# Design review: a minibinder against adenylate kinase

The target is adenylate kinase from Planctomycetota.

Target sequence: MPREVPRATLSGPISRRCAVPGRSELEILLADRFPSILLFGAPGAGKGTQGKVLAAVPGMFHHSSGEVFRDLGPDTEAGRTFMEYSNRGELVPDDVTIRVWRDNLDQQIRDGKYNPGSDLLVLDGIPRSANQARLMDQHIQVHKIVHLGCEDNEALIARLRKRAIEQNRMDDAKEEVIRRRFEVYRSETRPVLDHYSPPLIAEVNAIGTPMRVLRDILSVLVPVQEQIFHSK

Starting design: MSEEEKRRIYEMIEDLLDELGVTDDENEEEFLIFQLEMLANQGDLFSEDVRRRLLRYLEEYRETDDPREKARILRRIRRAVKEAKQ

Here is the predicted structure of the unmutated complex.
Amino acid sequence: MPREVPRATLSGPISRRCAVPGRSELEILLADRFPSILLFGAPGAGKGTQGKVLAAVPGMFHHSSGEVFRDLGPDTEAGRTFMEYSNRGELVPDDVTIRVWRDNLDQQIRDGKYNPGSDLLVLDGIPRSANQARLMDQHIQVHKIVHLGCEDNEALIARLRKRAIEQNRMDDAKEEVIRRRFEVYRSETRPVLDHYSPPLIAEVNAIGTPMRVLRDILSVLVPVQEQIFHSK
Amino acid sequence: MSEEEKRRIYEMIEDLLDELGVTDDENEEEFLIFQLEMLANQGDLFSEDVRRRLLRYLEEYRETDDPREKARILRRIRRAVKEAKQ
């Protein structure tokens, strides 16, 4: 599974080697895969708010699956590929999805937005399944996983319902739909997390002010960024 | 496409609309909108006029920041799907 994507089409590591003078030889060899953090959040955990702030932090590059999907259109090769599967009534295979994601990331490198030699990659919204996680192992090296949540899912469910009511989305505030969203999240996310070593997973309490949650996220990310890119 | 295939796709659309209405995650929102756009383009599932309306409503949903406007647009989408289903 992890070897379905040719290494040659994923030439970003070579650019990183050229872009970061003074890196150790071991660090150069590890640059074949992008050093990464995964960002996960239970429904209602406020991951979107935190992701926006993280996107503005120097030394990190926030890459979201939402931006990849927003860039898809009928005028793009990736968009046409996805539409071909849809026209046949088929789900897009994970290897196709990961190829589309990687091509988008490579474009961010070419555009000068993501510098693999100096930026910690913060992945938001991908991988979404254990199979995608296995496929992505060829492209990324996961140093930490930030999982926003709380021990009491009822608190997050209540937050989601309250927000929908306050935003005048009463037709969409059905408790059974919200609870099904949590079931789907748990069933899809747990296998992804289980793919990675437990010490990589940092559970961050999503209950608190946005500033407190951000502080806790950064307490996880800053040591990783410094260790990888500022190792003295 | 068969009536059974149409029924299955309508059920997928209803599930996606339910999820779109409760998500607080912009990644999920974009994914759900993309899925709905792909399904709206399925063969003979919708008339040309309904298909064009659905795609326009989904684009308007993507472009607005106002949650109340999002809710209004979502209600329009649900109504259009329900009408086509009958």
């Amino acid at each position: 599974m992890p070897r379905e994507v040719p290494r040659a089409t994923l030439s970003g590591p070579i650019s990183r080697r050229c872009a970061v003078p003074g890196r150790s030889e071991l660090e150069i060899l590890l640059a074949d895969r992008f050093p990464s953090i995964l960002l996960f959040g239970a429904p209602g955990a406020g991951k979107g708010t935190q992701g926006k702030v993280l996107a503005a932090v120097p030394g990190m590059f926030h890459h979201s699956s939402g931006e990849v999907f927003r860039d898809l259109g009928p005028d793009t090769e990736a968009g046409r590929t996805f539409m071909e599967y849809s026209n046949r009534g088929e789900l897009v295979p994970d290897d196709v999805t990961i190829r589309v994601w990687r091509d988008n990331l490579d474009q961010q490198i070419r555009d000068g937005k993501y510098n693999p030699g100096s930026d910690l990659l913060v992945l938001d919204g991908i991988p979404r399944s254990a199979n995608q996680a296995r496929l992505m192992d060829q492209h990324i090296q996961v140093h930490k996983i930030v999982h926003l949540g709380c021990e009491d899912n009822e608190a997050l469910i209540a937050r989601l319902r309250k927000r929908a009511i306050e935003q005048n989305r009463m037709d969409d505030a059905k408790e059974e739909v919200i609870r099904r969203r949590f079931e789907v999240y748990r069933s899809e996310t747990r296998p992804v997390l289980d793919h990675y070593s437990p010490p990589l997973i940092a559970e961050v309490n999503a209950i608190g002010t946005p500033m407190r949650v951000l502080r806790d996220i950064l307490s996880v990310l800053v040591p990783v960024q410094e260790q990888i890119f500022h190792s003295k | 496409m068969s009536e059974e295939e149409k029924r299955r796709i309508y059920e997928m659309i209803e599930d996606l609309l339910d999820e779109l209405g409760v998500t607080d995650d912009e990644n999920e929102e974009e994914f759900l909108i993309f899925q709905l756009e792909m399904l709206a383009n399925q063969g003979d599932l919708f008339s040309e006029d309904v298909r064009r309306r659905l795609l326009r409503y989904l684009e308007e949903y993507r472009e607005t920041d106002d949650p109340r406007e999002k809710a209004r647009i979502l209600r329009r989408i649900r109504r259009a799907v329900k009408e086509a289903k009958q």

The starting design has 86 residues in four helices. Its first helix lies against the target's Val177, Ile178 and Arg180, while the following loop and the start of helix 2 present acidic side chains to the target's Lys47, Lys52, Arg128 and Arg163. The rest of helix 2 runs past target Gly66, Phe69 and Phe82, and helix 4 rests on target Gln167 to Arg169. All structures and binding outcomes here are computed, not measured. Edits always refer to the binder.

Round 1. E30G/Q42R changes Glu30, which forms a salt bridge with target Arg70, and Gln42, which hydrogen-bonds to target Ser86. The pair has no predicted effect on binding and is not kept. Gly30 gives up the bridge, while Arg42 still bonds to the Ser86 backbone. The bridge to Arg70 appears dispensable.

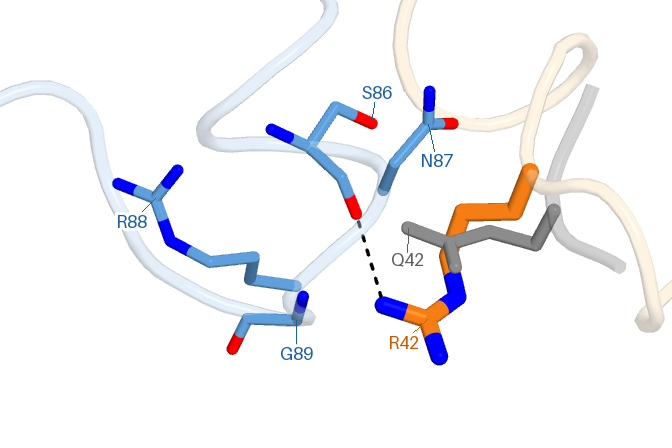
Q42R beside target Ser86, Asn87, Arg88 and Gly89, with the old side chain gray, the new one orange and target residues blue. Throughout, dashed lines are the polar contacts of just the one model drawn; only those that persist from model to model count as bonds in the text.

Round 2. E26Q/E30D alters two glutamates, paired with target Lys52 and Arg70 respectively. According to the prediction, this variant binds no differently from the working design, which stands. Gln26 only grazes Lys52, and the shorter Asp30 touches Arg70 without bridging to it. Neither charge pair seems essential.

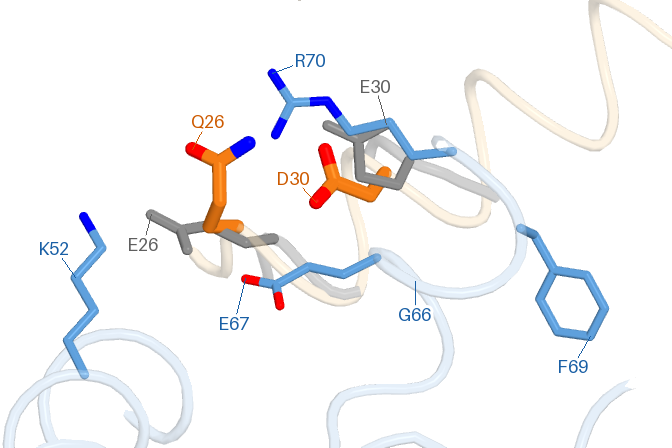
E26Q and E30D near target Lys52, Gly66, Glu67 and Arg70.

Round 3. N27H/E28L replaces Asn27, hydrogen-bonded to target Gly66 and Asp124, and Glu28, paired with target Arg128. The predicted effect is to weaken binding greatly, and the edits are dropped. No reliable pose emerges, so the new contacts are unknown. A ring may crowd the polar pocket around position 27, and leucine cannot balance arginine's charge, but either edit could be responsible.

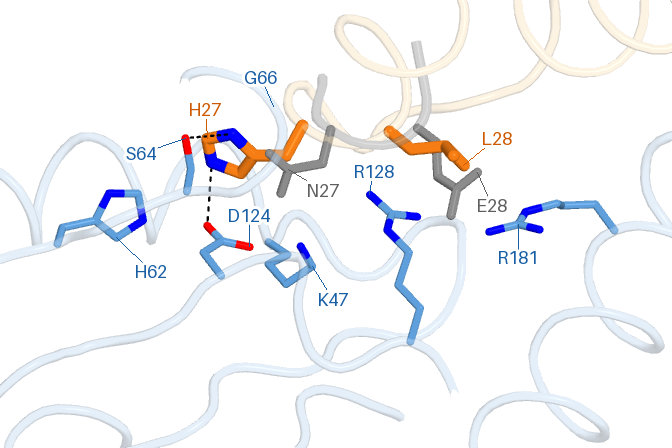
N27H and E28L among target Lys47, Ser64, Gly66, Asp124 and Arg128.

Round 4. M12Q/N27D changes Met12, which has no steady target contact, and Asn27, in its pocket by target Gly66 and Asp124. The modelled interaction is preserved, and the working design stays. Asp27 bonds to target Ser65 and Gly66 and pairs with Arg128. Those attractions may be offset by its nearness to the target's negative Asp124 and by the binder's Asp24 losing contacts.

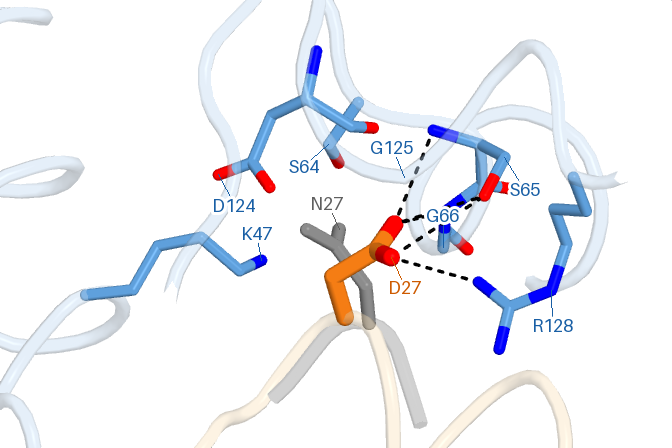
N27D with target Ser64, Ser65, Gly66, Asp124 and Arg128.

Round 5. E26K/R62G reverses the charge facing target Lys52 and removes Arg62, which sits near the like-charged target Arg70. In the prediction, the pair seems to hurt binding and is set aside. Lys26 ends up near Arg70, and Gly62 hardly reaches the target. Since neutral Gln26 was tolerated, the new repulsion is a plausible cause, though glycine could also loosen helix 3.

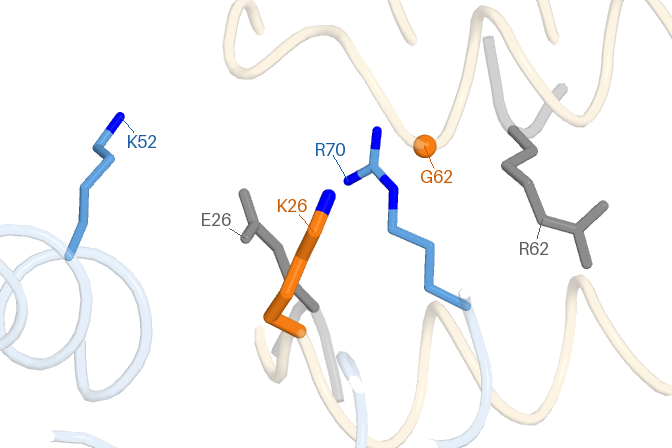
E26K and R62G with target Lys52 and Arg70.

Round 6. D25Y/F34Y replaces Asp25, bridged to target Lys47, and Phe34, which lies against target Phe69, Leu72 and Phe82. The change seems to hurt predicted binding and is not kept. Tyr34 retains the same neighbours, while Tyr25 trades the bridge for packing and a hydrogen bond to target Asp124. The binder shifts and helix 1 loses target Val177, perhaps because a bulky neutral ring suits position 25 poorly.

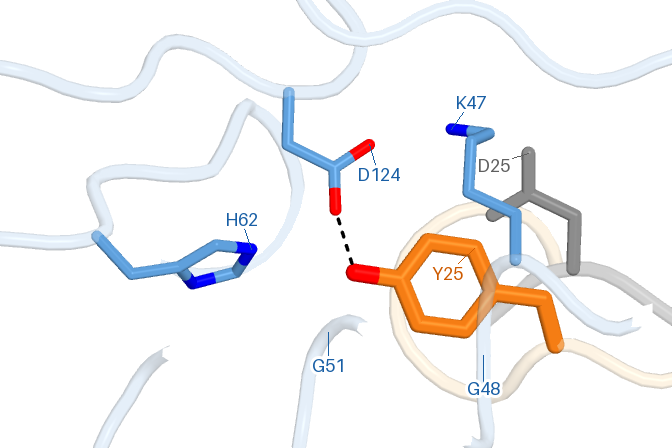
D25Y beside target Lys47, Gly48 and Asp124.

Round 7. E28R/Y61W changes Glu28, the partner of target Arg128, and Tyr61, which just brushes target Arg169. The pair weakens predicted binding and is discarded. Arg28 faces target Arg128 and Arg181, and Trp61 makes no steady contact. Turning attraction into repulsion at position 28 is the likelier cause.

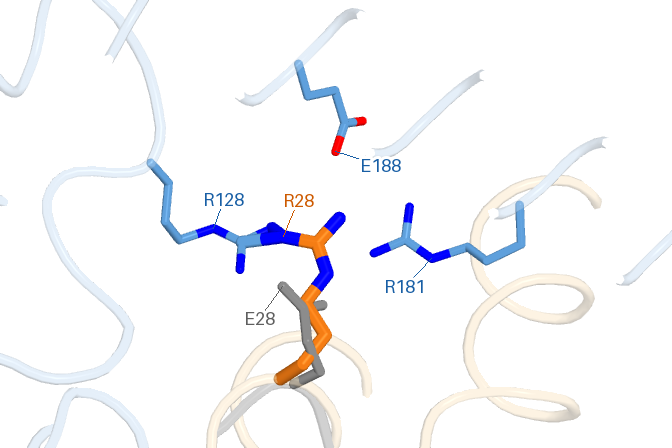
E28R with target Arg128, Arg181 and Glu188.

Round 8. D25L/R75H replaces Asp25, paired with target Lys47, and Arg75, at the fringe of target Asn168 and Asp171. The variant is predicted to bind worse than the working design, which stands. Its pose is too uncertain for contacts to explain the result, although losing the charge at position 25 is a feature shared with round 6.

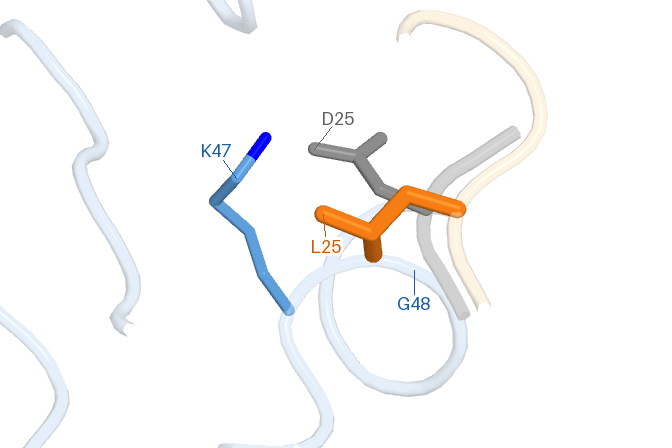
D25L next to target Lys47 and Gly48.

Round 9. E19D/T23N shortens Glu19, bridged to target Arg180, and changes Thr23, which grazes target Arg181. The computed effect is to strengthen binding, and this becomes the working design. Asp19 pairs with both Arg180 and Arg181, while Asn23 only skims target Arg163. The shorter acid may fit the two arginines better, though Asn23 could help by shaping the loop.

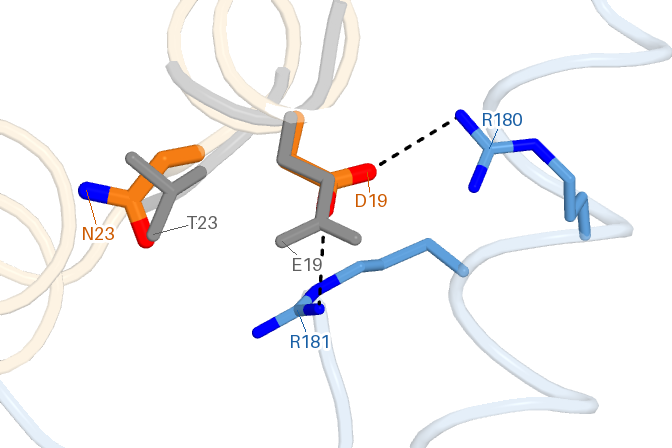
E19D and T23N with target Arg180 and Arg181.

Round 10. N27L/M38V changes Asn27, now hydrogen-bonded to target Ser64, Gly66 and Asp124, and Met38, which meets target Ser86. The modelled interaction is weakened, so neither edit is kept. Leu27 merely rests on Ser64, and Val38 touches Ser86 without the former backbone hydrogen bond. Leucine probably leaves the pocket's polar groups without partners.

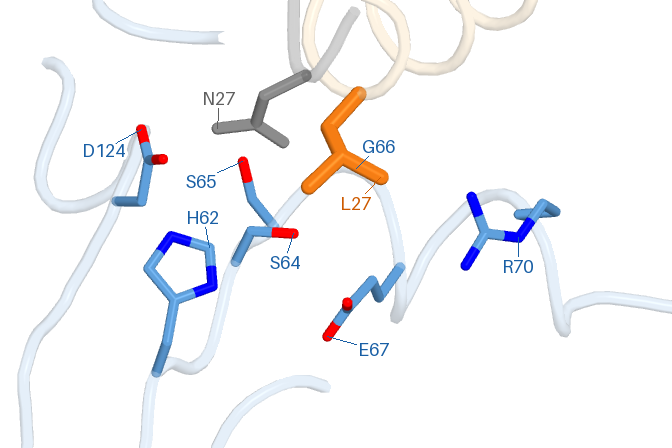
N27L among target Ser64, Ser65, Gly66 and Asp124.

Round 11. D18G/D25Q replaces Asp18, resting on target Val177, and Asp25, bridged to target Lys47. The pair seems to hurt binding in the prediction and is dropped. Gly18 loses Val177, Gln25 offers Lys47 a hydrogen bond instead of a charge, and the pose moves. Tyrosine, leucine and glutamine at position 25 all accompany losses, suggesting the acid matters, though each comes with a second edit.

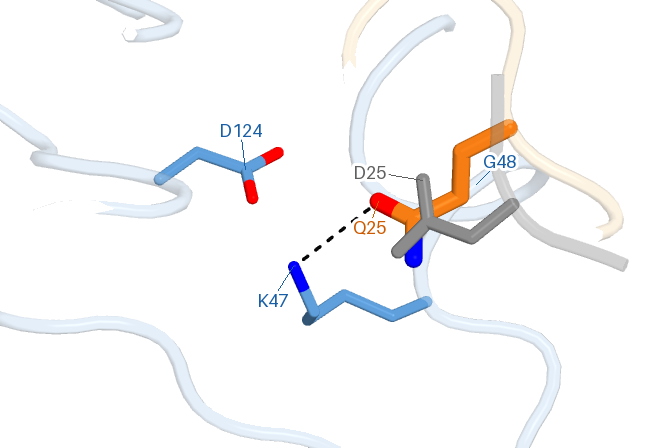
D25Q with target Lys47, Gly48 and Asp124.

Round 12. E30G/F31W changes Glu30, paired with target Arg70, and Phe31, which lies against target Arg128. The change seems to help predicted binding, and both edits join the working design. Trp31 packs against target Ser65, Gly66, Phe69 and Arg128 and hydrogen-bonds to Ser65 and the Gly125 backbone, while Gly30 makes little contact. The larger ring with its polar NH is the likely contributor, as Gly30 brought no gain in round 1, though the two may cooperate.

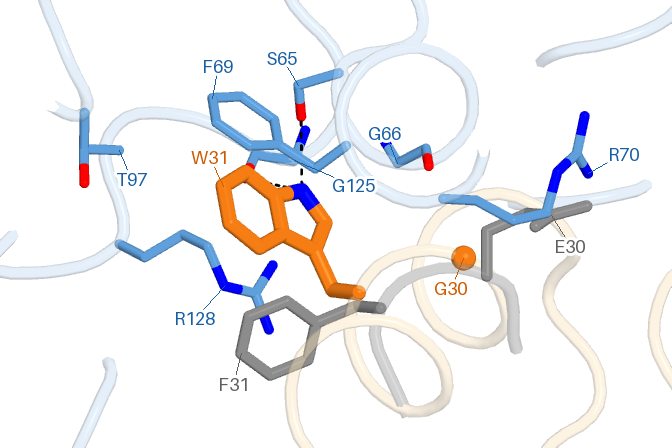
E30G and F31W with target Ser65, Gly66, Phe69, Arg70, Gly125 and Arg128.

Round 13. D24W/A71R replaces Asp24, which touches target Leu160 and bridges to Arg163, and Ala71, which rests on target Arg169. The pair greatly weakens predicted binding and is discarded. Trp24 lies against target Pro43, Leu160 and Arg181, and Arg71 pairs with target Asp171. Despite these additions, the Arg163 bridge disappears, as do the binder's Val22 contact with target Ile178 and its Arg78 bridge to target Asp172. The extra bulk may disturb the fit.

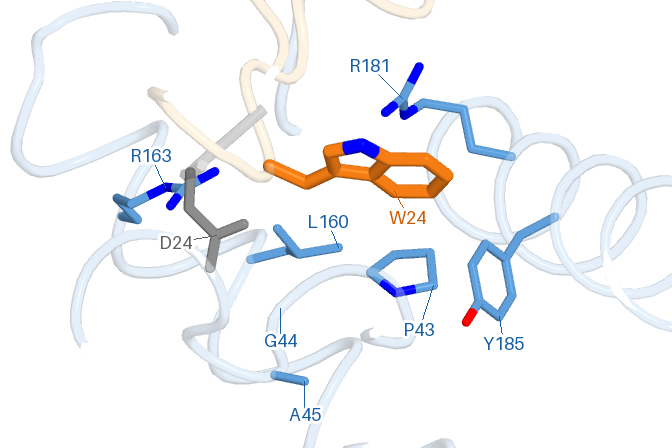
D24W among target Pro43, Leu160, Arg163 and Arg181.

Round 14. N27D/R62K changes Asn27, bonded to target Ser64 and Asp124, and Arg62, pressed against target Arg70. According to the prediction, the variant binds better than the working design, and it takes over. Asp27 pairs with target Lys47 and bonds to Ser64 and the Ser65 and Gly66 backbone, while Lys62 bonds to the Arg70 backbone. N27D brought no gain in round 4, so the benefit may depend on Lys62 or on edits adopted since, such as the nearby Trp31.

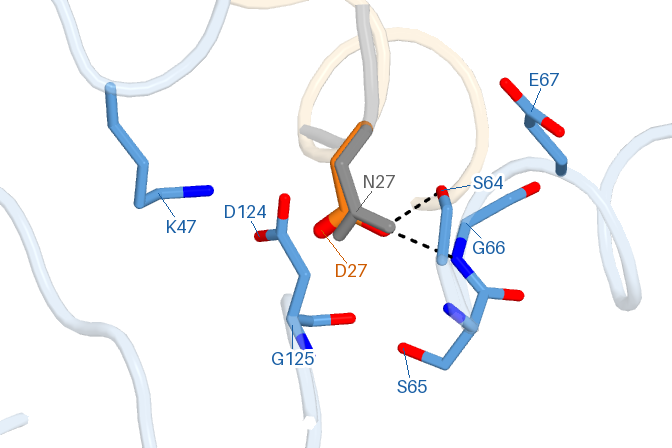
N27D with target Lys47, Ser64, Ser65, Gly66 and Asp124.

Round 15. N41H/R78M replaces Asn41, which skims target Met83, Ser86 and Asn87, and Arg78, bridged to target Asp172. The predicted effect is to weaken binding sharply, and the working design stays. His41 settles on Met83, Met78 has no steady contact, and the binder shifts, losing contacts with target Leu160 and Ile178. Either the lost bridge or the new ring could cause the move.

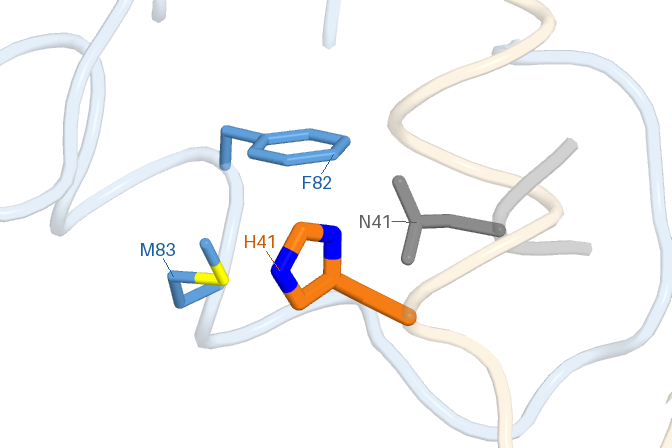
N41H near target Phe82 and Met83, with the old binder laid onto the new pose.

Round 16. K62V/R68N changes Lys62, bonded to the target's Arg70 backbone, and Arg68, lying against target Asn168. The modelled interaction is preserved, and the edits are not adopted. Val62 still touches Arg70, while Asn68 scarcely reaches the target. Neither the Lys62 hydrogen bond nor the Arg68 contact appears critical.

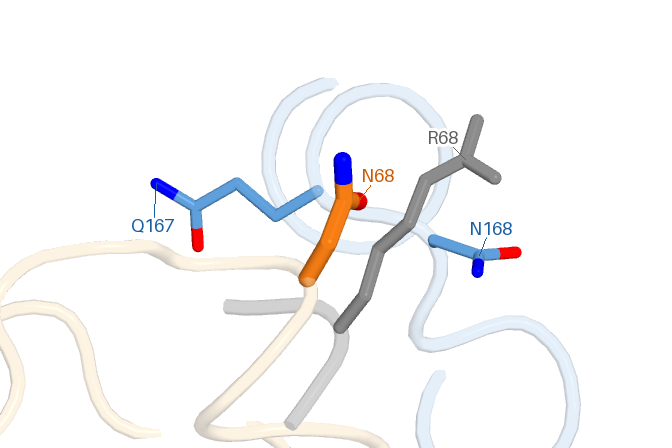
R68N beside target Gln167 and Asn168.

Round 17. D27N/W31F restores the starting residues in place of Asp27, paired with target Lys47, and Trp31, bonded to target Ser65 and Gly125. The reversal seems to hurt predicted binding and is not kept. Asn27 loses the salt bridge and the bonds to the Ser65 and Gly66 backbone, while Phe31 packs in the same place without hydrogen bonds. Asp27 and Trp31 together thus appear valuable for their polar contacts, though their shares are unresolved.

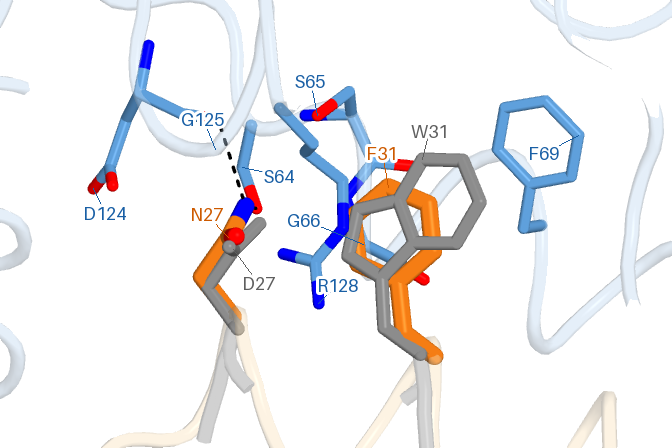
D27N and W31F with target Ser64, Ser65, Gly66, Phe69, Asp124, Gly125 and Arg128.

The best design overall comes from round 14 and carries E19D/T23N/N27D/E30G/F31W/R62K. It is predicted to bind far better than the starting design, with a confidently modelled interface.

Final design: MSEEEKRRIYEMIEDLLDDLGVNDDEDEEGWLIFQLEMLANQGDLFSEDVRRRLLRYLEEYKETDDPREKARILRRIRRAVKEAKQ

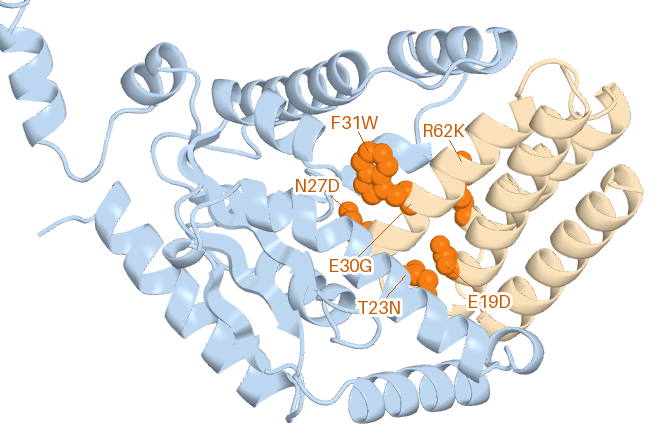
The final complex, with the target pale blue, the binder pale orange and side chains that differ from the start shown as orange spheres.

The predictions favor a binder that meets this target's basic residues with acids: Asp25 and Asp27 at target Lys47, Glu28 at target Arg128 and Asp19 at target Arg181. Position 27 suits a small polar side chain that bonds to target Ser64 through Gly66, and position 31 suits tryptophan, which both packs and hydrogen-bonds beside target Ser65, Phe69 and Gly125. The binder's Val22 on target Ile178, and Phe34 and Met38 on target Phe82, supply nonpolar contact, and its Arg78 bridge to target Asp172 looks worth keeping. Binder positions 30, 42, 62 and 68 tolerate some variation.

Because every round pairs two edits, the cautions are inferences. The predictions disfavor neutral residues at binder position 25, positive charge at 26 or 28, histidine or leucine at 27, and added bulk at 24 and 71 together, even where it creates new contacts.